A minibinder for a phage protein

The starting design is an 87-residue minibinder that lays its first helix against a helix of the target, a phage protein, and pairs a short strand with one of the target's strands. The structures described here are predictions, and every effect on binding is computed from them rather than measured.

Target sequence (possibly one domain of the protein): MFILKHGSREDKPFLMSVAISVTGIDVSYSDERKAMRFISRAVALQVGKALRVSFGNFYPVEVKG

Starting design: MSEKKLSIATKKFKKNYKSLRIFIKRLLRAFISEGLLSSPSTDIDAEAEEAFKQMQSMPGFFDFNSKEIKKIIKEILKEILKEIKNQ

Structure prediction before any mutation:
Amino acid sequence: MFILKHGSREDKPFLMSVAISVTGIDVSYSDERKAMRFISRAVALQVGKALRVSFGNFYPVEVKG
Amino acid sequence: MSEKKLSIATKKFKKNYKSLRIFIKRLLRAFISEGLLSSPSTDIDAEAEEAFKQMQSMPGFFDFNSKEIKKIIKEILKEILKEIKNQ
């Protein structure tokens, strides 16, 4: 499983949620335990790239579970 | 909707819609590349429903406007299918 670490956040540095609607995209952040899980590095990477313009850089990190 | 003399709210909506389309297209391409989404050649409605289900299965995705998001998914799947057929 993979999670996304934000490149510049020191507190709660992981992506926890992505809310999408016709009015836009919003995100929330957490520690590693509550971080959003992705089944593959490729999916995590593409989500991070899509969020980069609005929310900054994200890096995929492999985790167990 | 006229694009002449666009209000601030209308300009923000168009920017957010463009960002949403980019996000969905990147996600759908990743699903197909990873084998998480099949690519039937002619049944766009079924493909869009499967893609929507796959997106909703990701923990941490919240609160879609299901009708409008599915419409966007259909449009993007048509684009991707056309790109694949042109390879």

On the binder's first helix, Phe23 sits among the target's Val18, Ile20, Ile25, Ala50 and Leu51, while Arg26 hydrogen-bonds to the target's Gln46. The binder's Gly60 and Phe62 form backbone hydrogen bonds with the target's Val18. Each step makes one change to the binder and is compared with the parent sequence, the best design up to that point.

1. Is Phe62Asp deleterious to binding? Yes, severely, by prediction. The binder's Phe62 rests against the target's Ser17 and pairs with Val18, but with aspartate no reliable complex emerges. A small, charged residue that favors strands poorly may unsettle the pairing.

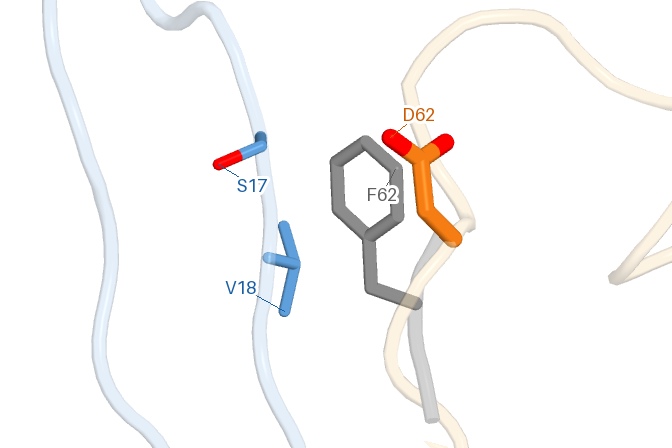
Phe62Asp near the target's Ser17 and Val18, with the old side chain gray, the new one orange and the target's residues blue. Here and below, any dashes link polar atoms that lie close in one sampled model; the text counts only contacts that most of the models share.

2. What's the verdict on Asn16Gly? Favorable: predicted binding improves. Asn16, in the first helix, lies against the target's Thr23 and Gly24 and hydrogen-bonds to the Thr23 backbone. Glycine only grazes them, but the binder's Phe13 now reaches Thr23. Removing the side chain may let the helix settle against this target loop. The change joins the parent sequence.

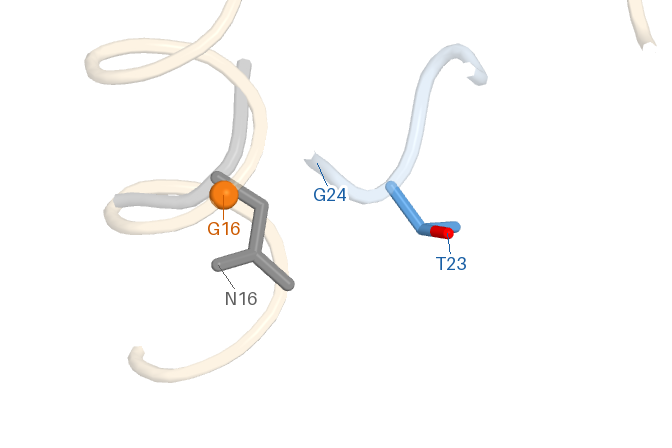
Asn16Gly beside the target's Thr23 and Gly24.

3. Does Arg26Gln compromise binding? Yes, heavily, in the prediction. The binder's Arg26 hydrogen-bonds to the target's Gln46 and lies along Lys49 and Ala50. Glutamine removes the like charge near Lys49, yet leaves the binder's placement uncertain. Arginine's reach and hydrogen bonding seem to outweigh any repulsion.

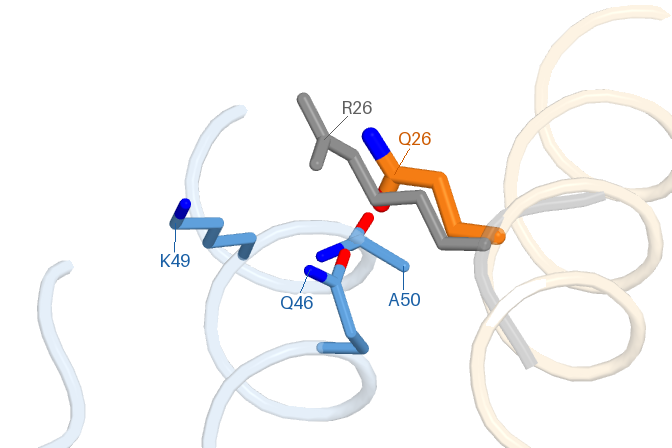
Arg26Gln with the target's Gln46, Lys49 and Ala50.

4. Would Glu68Lys be considered an affinity-maturing change? No, it erodes predicted affinity. Either residue, on the third helix, touches the target's Val22. With lysine, however, the binder's Asn65 loses its contact with Val22 and its hydrogen bond to that backbone, so the charge reversal may act by disturbing a neighbor.

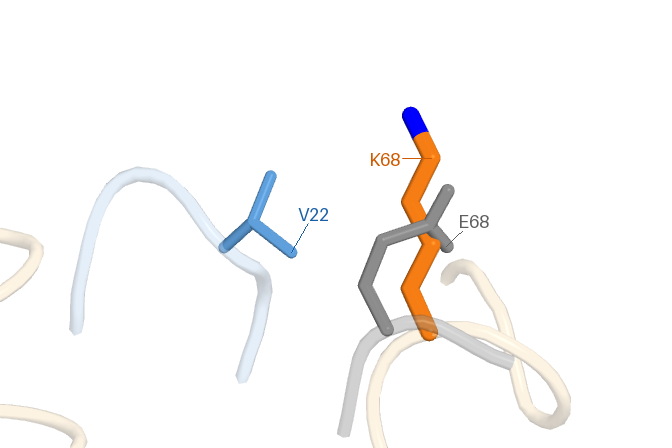
Glu68Lys next to the target's Val22.

5. Is Gly60Tyr expected to enhance or reduce affinity? It is expected to reduce it sharply. Gly60, in the loop leading into the binder's strand, makes a backbone hydrogen bond with the target's Val18. The tyrosine variant finds no dependable binding position, perhaps because the ring lacks room or the loop needs glycine's flexibility.

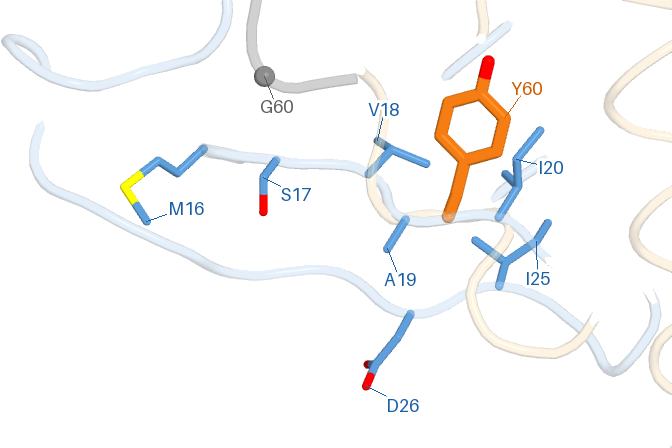
Gly60Tyr, overlaid on the earlier design's pose, with the target's Met16 through Ile20, Ile25 and Asp26.

6. Is Phe13Leu deleterious to binding? No, it is predicted to be about neutral. Leucine meets the target's Thr23 as phenylalanine does, which suggests that this spot on the first helix needs no aromatic ring. The parent sequence keeps Phe13.

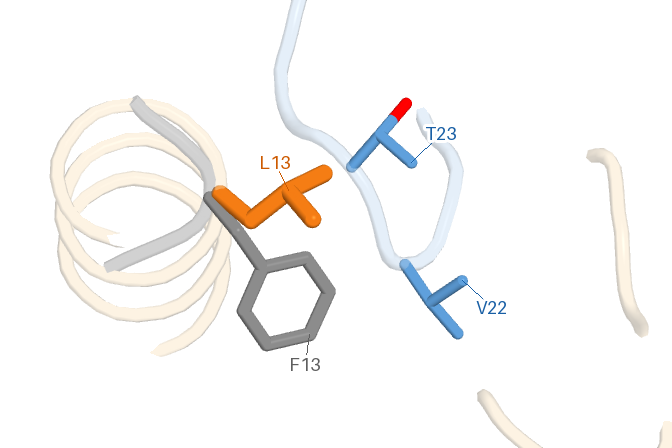
Phe13Leu near the target's Val22 and Thr23.

7. What's the verdict on Met55Tyr? Very unfavorable, with much weaker predicted binding. Met55, on the second helix, only brushes the target's Ile20, yet the tyrosine variant cannot be placed with confidence. So light a contact hardly explains this; a rigid ring may disrupt packing that flexible methionine accommodates.

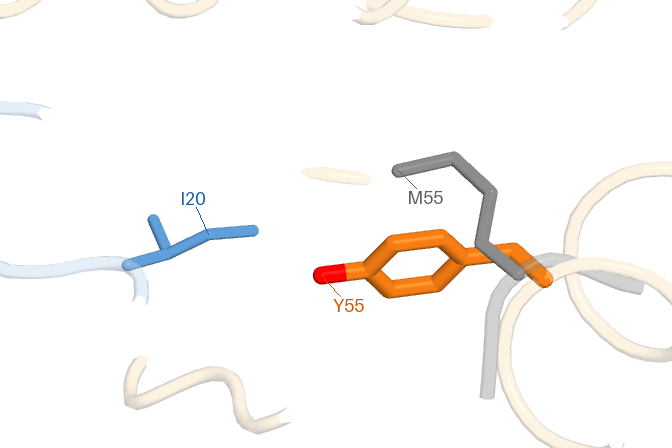
Met55Tyr beside the target's Ile20.

8. Does Phe52Val compromise binding? It doesn't; it strengthens modelled binding. Neither residue at this second-helix position keeps a consistent contact with the target, so the contacts leave the gain unexplained. An effect on the binder's own packing is possible. Val52 is carried forward.

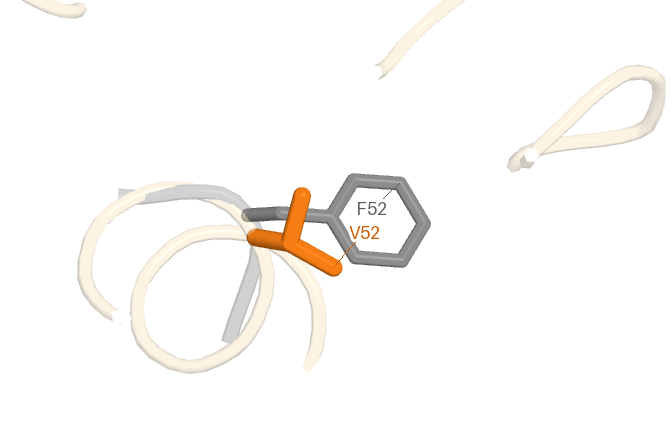
Phe52Val, with no target residue close enough to be drawn.

9. Would Leu20Ala count as affinity-maturing? No, predicted affinity falls. The binder's Leu20, in the first helix, nestles against the target's Ile20 and Val22, whereas alanine merely skims Ile20 and nearby residues. The binder's Asp63 also loses the target's Ile20, and Asn65 loses Ser21 and its hydrogen bond to Val22. Alanine probably leaves this hydrophobic space underfilled.

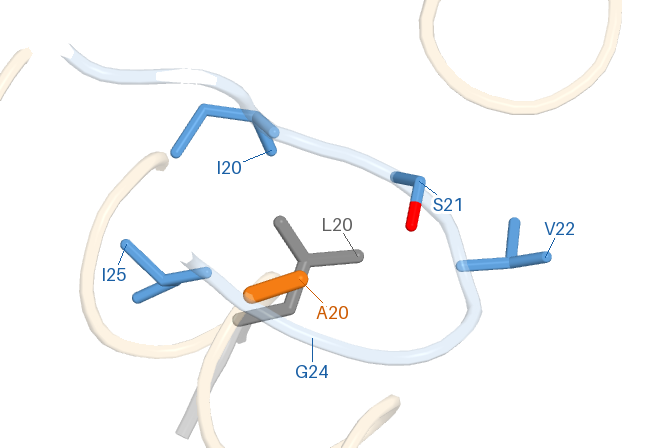
Leu20Ala with the target's Ile20, Ser21, Val22, Gly24 and Ile25.

10. Is Phe61Val expected to enhance or reduce affinity? A large reduction is expected. Phe61, on the binder's strand, leans on the target's Ile20. Valine instead touches Ser17 and forms a backbone hydrogen bond with Val18, while Gly60 loses its own. The binder's Phe62 gains contacts with the target's Val18 and Ile20, and its Met58 leaves the target's Met36. The strand appears to slip without the ring to anchor it.

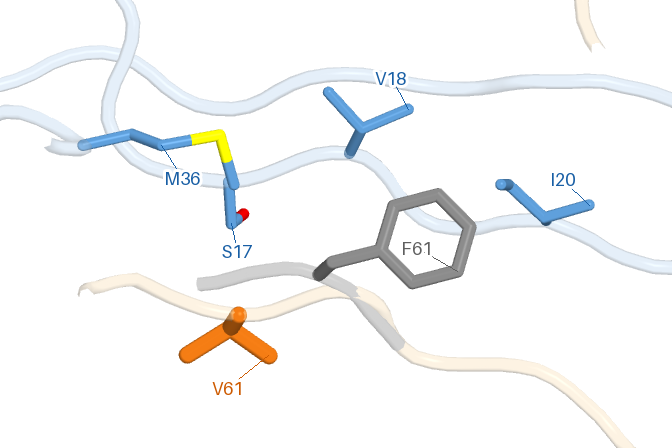
Phe61Val with the target's Ser17, Val18, Ile20 and Met36.

11. Is Phe23Leu deleterious to binding? No, it is predicted to be advantageous. The binder's Phe23 contacts the target's Val18, Ile20, Ile25, Ala50 and Leu51. Leucine keeps Ile25 and Ala50, adds Val47 and gives up the rest. A smaller hydrophobic side chain may fit more comfortably between the target's strands and helix, even while touching less. Leu23 enters the parent sequence.

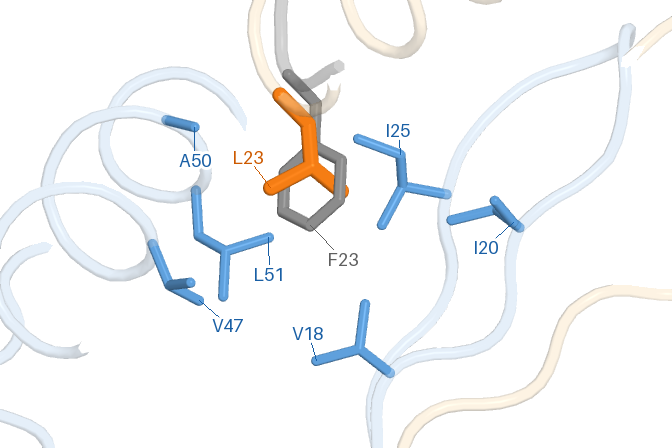
Phe23Leu among the target's Val18, Ile20, Ile25, Val47, Ala50 and Leu51.

12. What's the verdict on Leu23Ser? Strongly unfavorable for predicted binding. Leucine sits against the target's Ile25, Val47 and Ala50, while serine yields no trustworthy complex. It is probably too small and polar for this oily pocket.

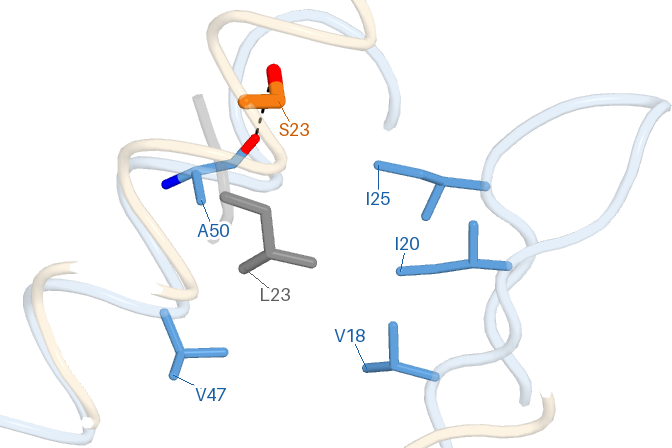
Leu23Ser among the target's Val18, Ile20, Ile25, Val47 and Ala50.

13. Does Leu27Lys compromise binding? Yes, predicted binding is badly compromised. Leu27, one helical turn further along, makes only glancing contact with the target's Val43 and Val47, but with lysine the binding mode becomes uncertain. The likely cost is placing a charge among hydrophobic side chains.

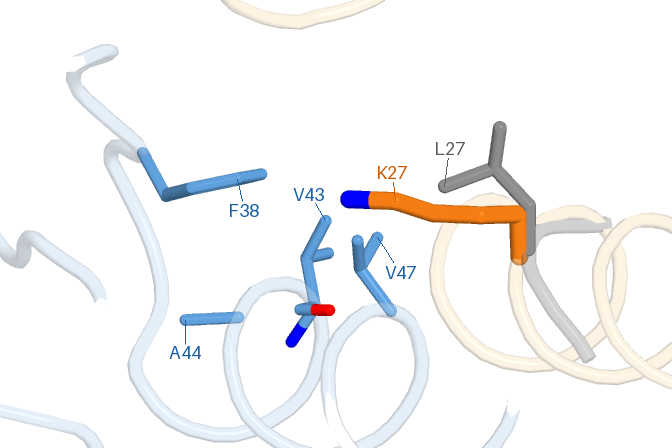
Leu27Lys, overlaid on the earlier design's pose, with the target's Phe38, Val43, Ala44 and Val47.

14. Would Leu23Trp be considered affinity-maturing? No, it greatly erodes predicted affinity. Leucine's fit against the target's Ile25, Val47 and Ala50 gives way to no convincing arrangement. Taken with phenylalanine and serine, tryptophan suggests a pocket that needs hydrophobic filling but has limited room.

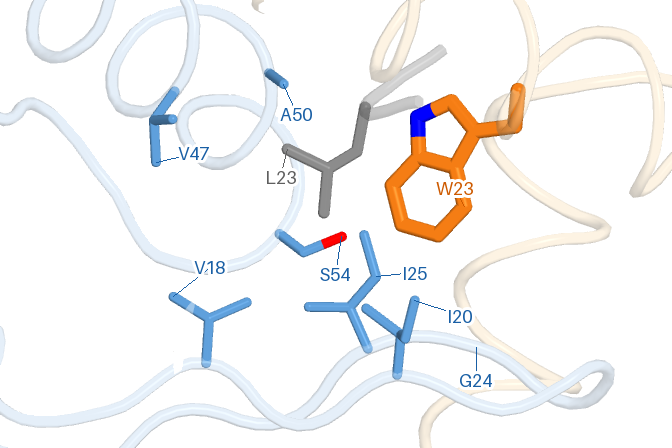
Leu23Trp, overlaid on the earlier design's pose, with the target's Val18, Ile20, Gly24, Ile25, Val47, Ala50 and Ser54.

15. Is Gly60Leu expected to enhance or reduce affinity? It is expected to reduce it greatly. Leucine touches the target's Val18 but loses glycine's backbone hydrogen bond to it. Contacts on the first helix shift too: the binder's Phe13 moves from the target's Thr23 to Val22, and its Leu23 from the target's Ile25 to Ile20. As with tyrosine, a bulky side chain seems to obstruct the close backbone approach.

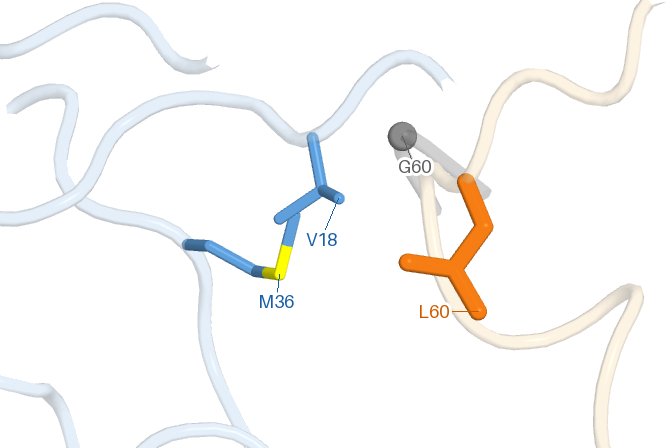
Gly60Leu near the target's Val18 and Met36, with the old binder overlaid on the new pose.

16. Is Phe61Met deleterious to binding? Yes, the predicted harm is large. In the current parent sequence, Phe61 spans the target's Val18, Ile20 and Met36. Methionine is also hydrophobic, yet gives no reliable complex. Together with valine, it suggests that the broad, rigid ring matters.

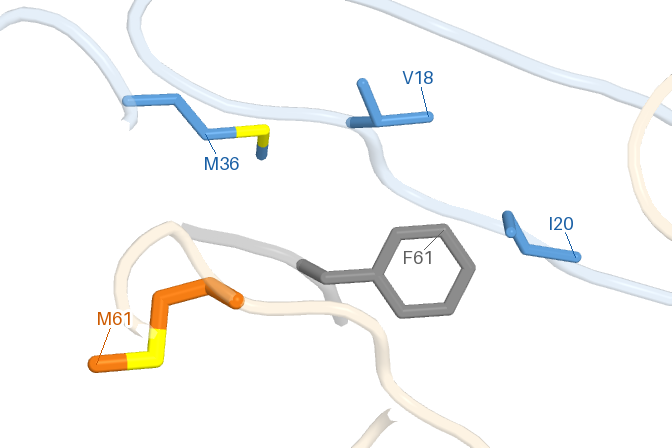
Phe61Met with the target's Val18, Ile20 and Met36.

17. What's the verdict on Ile69Thr? Unfavorable, with far weaker predicted binding. Ile69, on the third helix, covers the target's Ser21 and Val22, while threonine holds no lasting contact. Some contacts form elsewhere, but the binder's Phe13 and Leu20 let go of the target's Thr23 and Val22, and its Glu34 loses a hydrogen bond to the target's Ser40. The larger, nonpolar isoleucine may steady the whole interface from this edge.

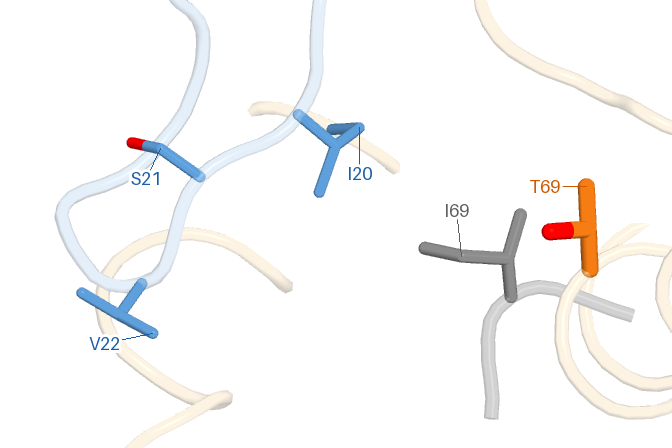
Ile69Thr beside the target's Ile20, Ser21 and Val22.

18. Does Leu20Tyr compromise binding? Yes, severely, according to the prediction. The binder's leucine fits against the target's Ile20 and Val22, whereas the tyrosine variant has no well-defined placement. With alanine apparently too small and tyrosine probably too bulky, the site seems to suit a medium-sized hydrophobic residue.

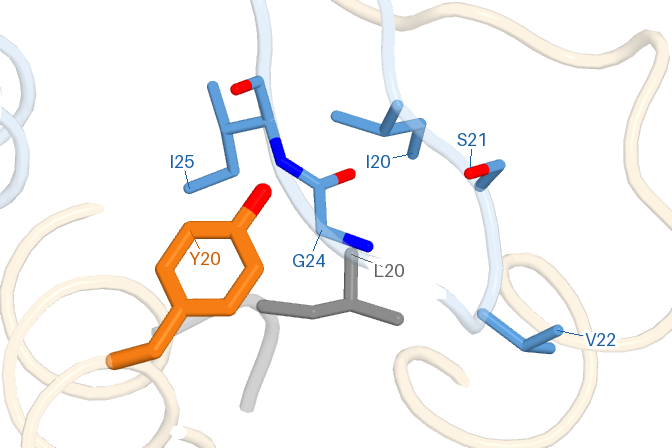
Leu20Tyr, overlaid on the earlier design's pose, with the target's Ile20, Ser21, Val22, Gly24 and Ile25.

19. Would Leu27Ile count as affinity-maturing? No, it lowers predicted affinity. Isoleucine presses on the target's Val47, which leucine only brushes along with Val43, but the binder's Met58 loses the target's Met36. Staying hydrophobic appears not to be enough; branching close to the backbone may alter how the helix seats.

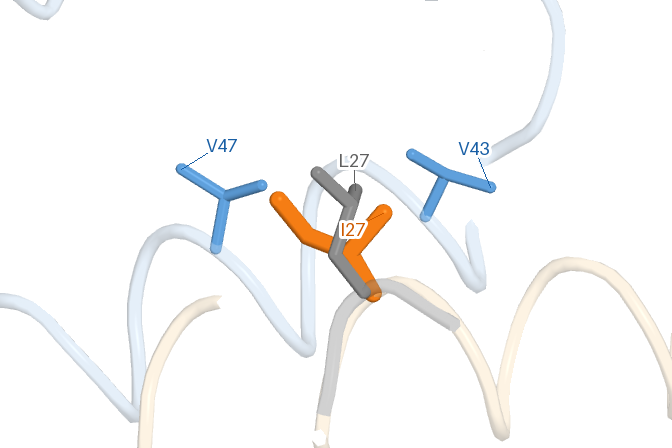
Leu27Ile next to the target's Val43 and Val47.

The best design overall is Asn16Gly/Phe23Leu/Phe52Val, which has a confidently modelled interface and is predicted to bind far better than the start.

Final design: MSEKKLSIATKKFKKGYKSLRILIKRLLRAFISEGLLSSPSTDIDAEAEEAVKQMQSMPGFFDFNSKEIKKIIKEILKEILKEIKNQ

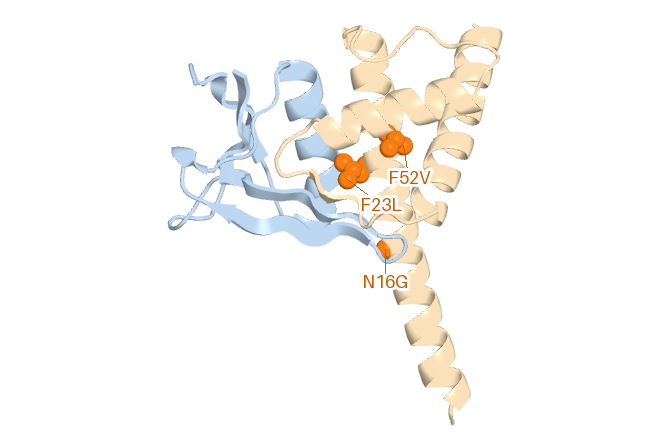
The whole final complex, with the target pale blue, the binder pale orange and the side chains that differ from the start as orange spheres.

What does this target want from a binder? Along the binder's first helix, the predictions favor medium-sized hydrophobic side chains: Leu20 against the target's Ile20 and Val22, Leu23 against its Ile25, Val47 and Ala50, and Leu27 beside its Val43 and Val47. They also favor the long Arg26 reaching the target's Gln46, and glycine over asparagine at position 16.

Along the target's strand, they favor backbone pairing with Val18, supported by the binder's Gly60, Phe61 and Phe62. The binder's Ile69 and Glu68 are preferred beside the target's Val22. On the second helix, methionine is preferred to tyrosine at 55 and valine to phenylalanine at 52, for reasons the contacts leave open, while position 13 on the first helix accepts phenylalanine or leucine.

The predictions argue against bulk at binder position 60, oversized or undersized residues at 20 and 23, lysine at 27 or 68, isoleucine at 27, a shorter polar residue at 26 or 69, and giving up the rings at 61 and 62.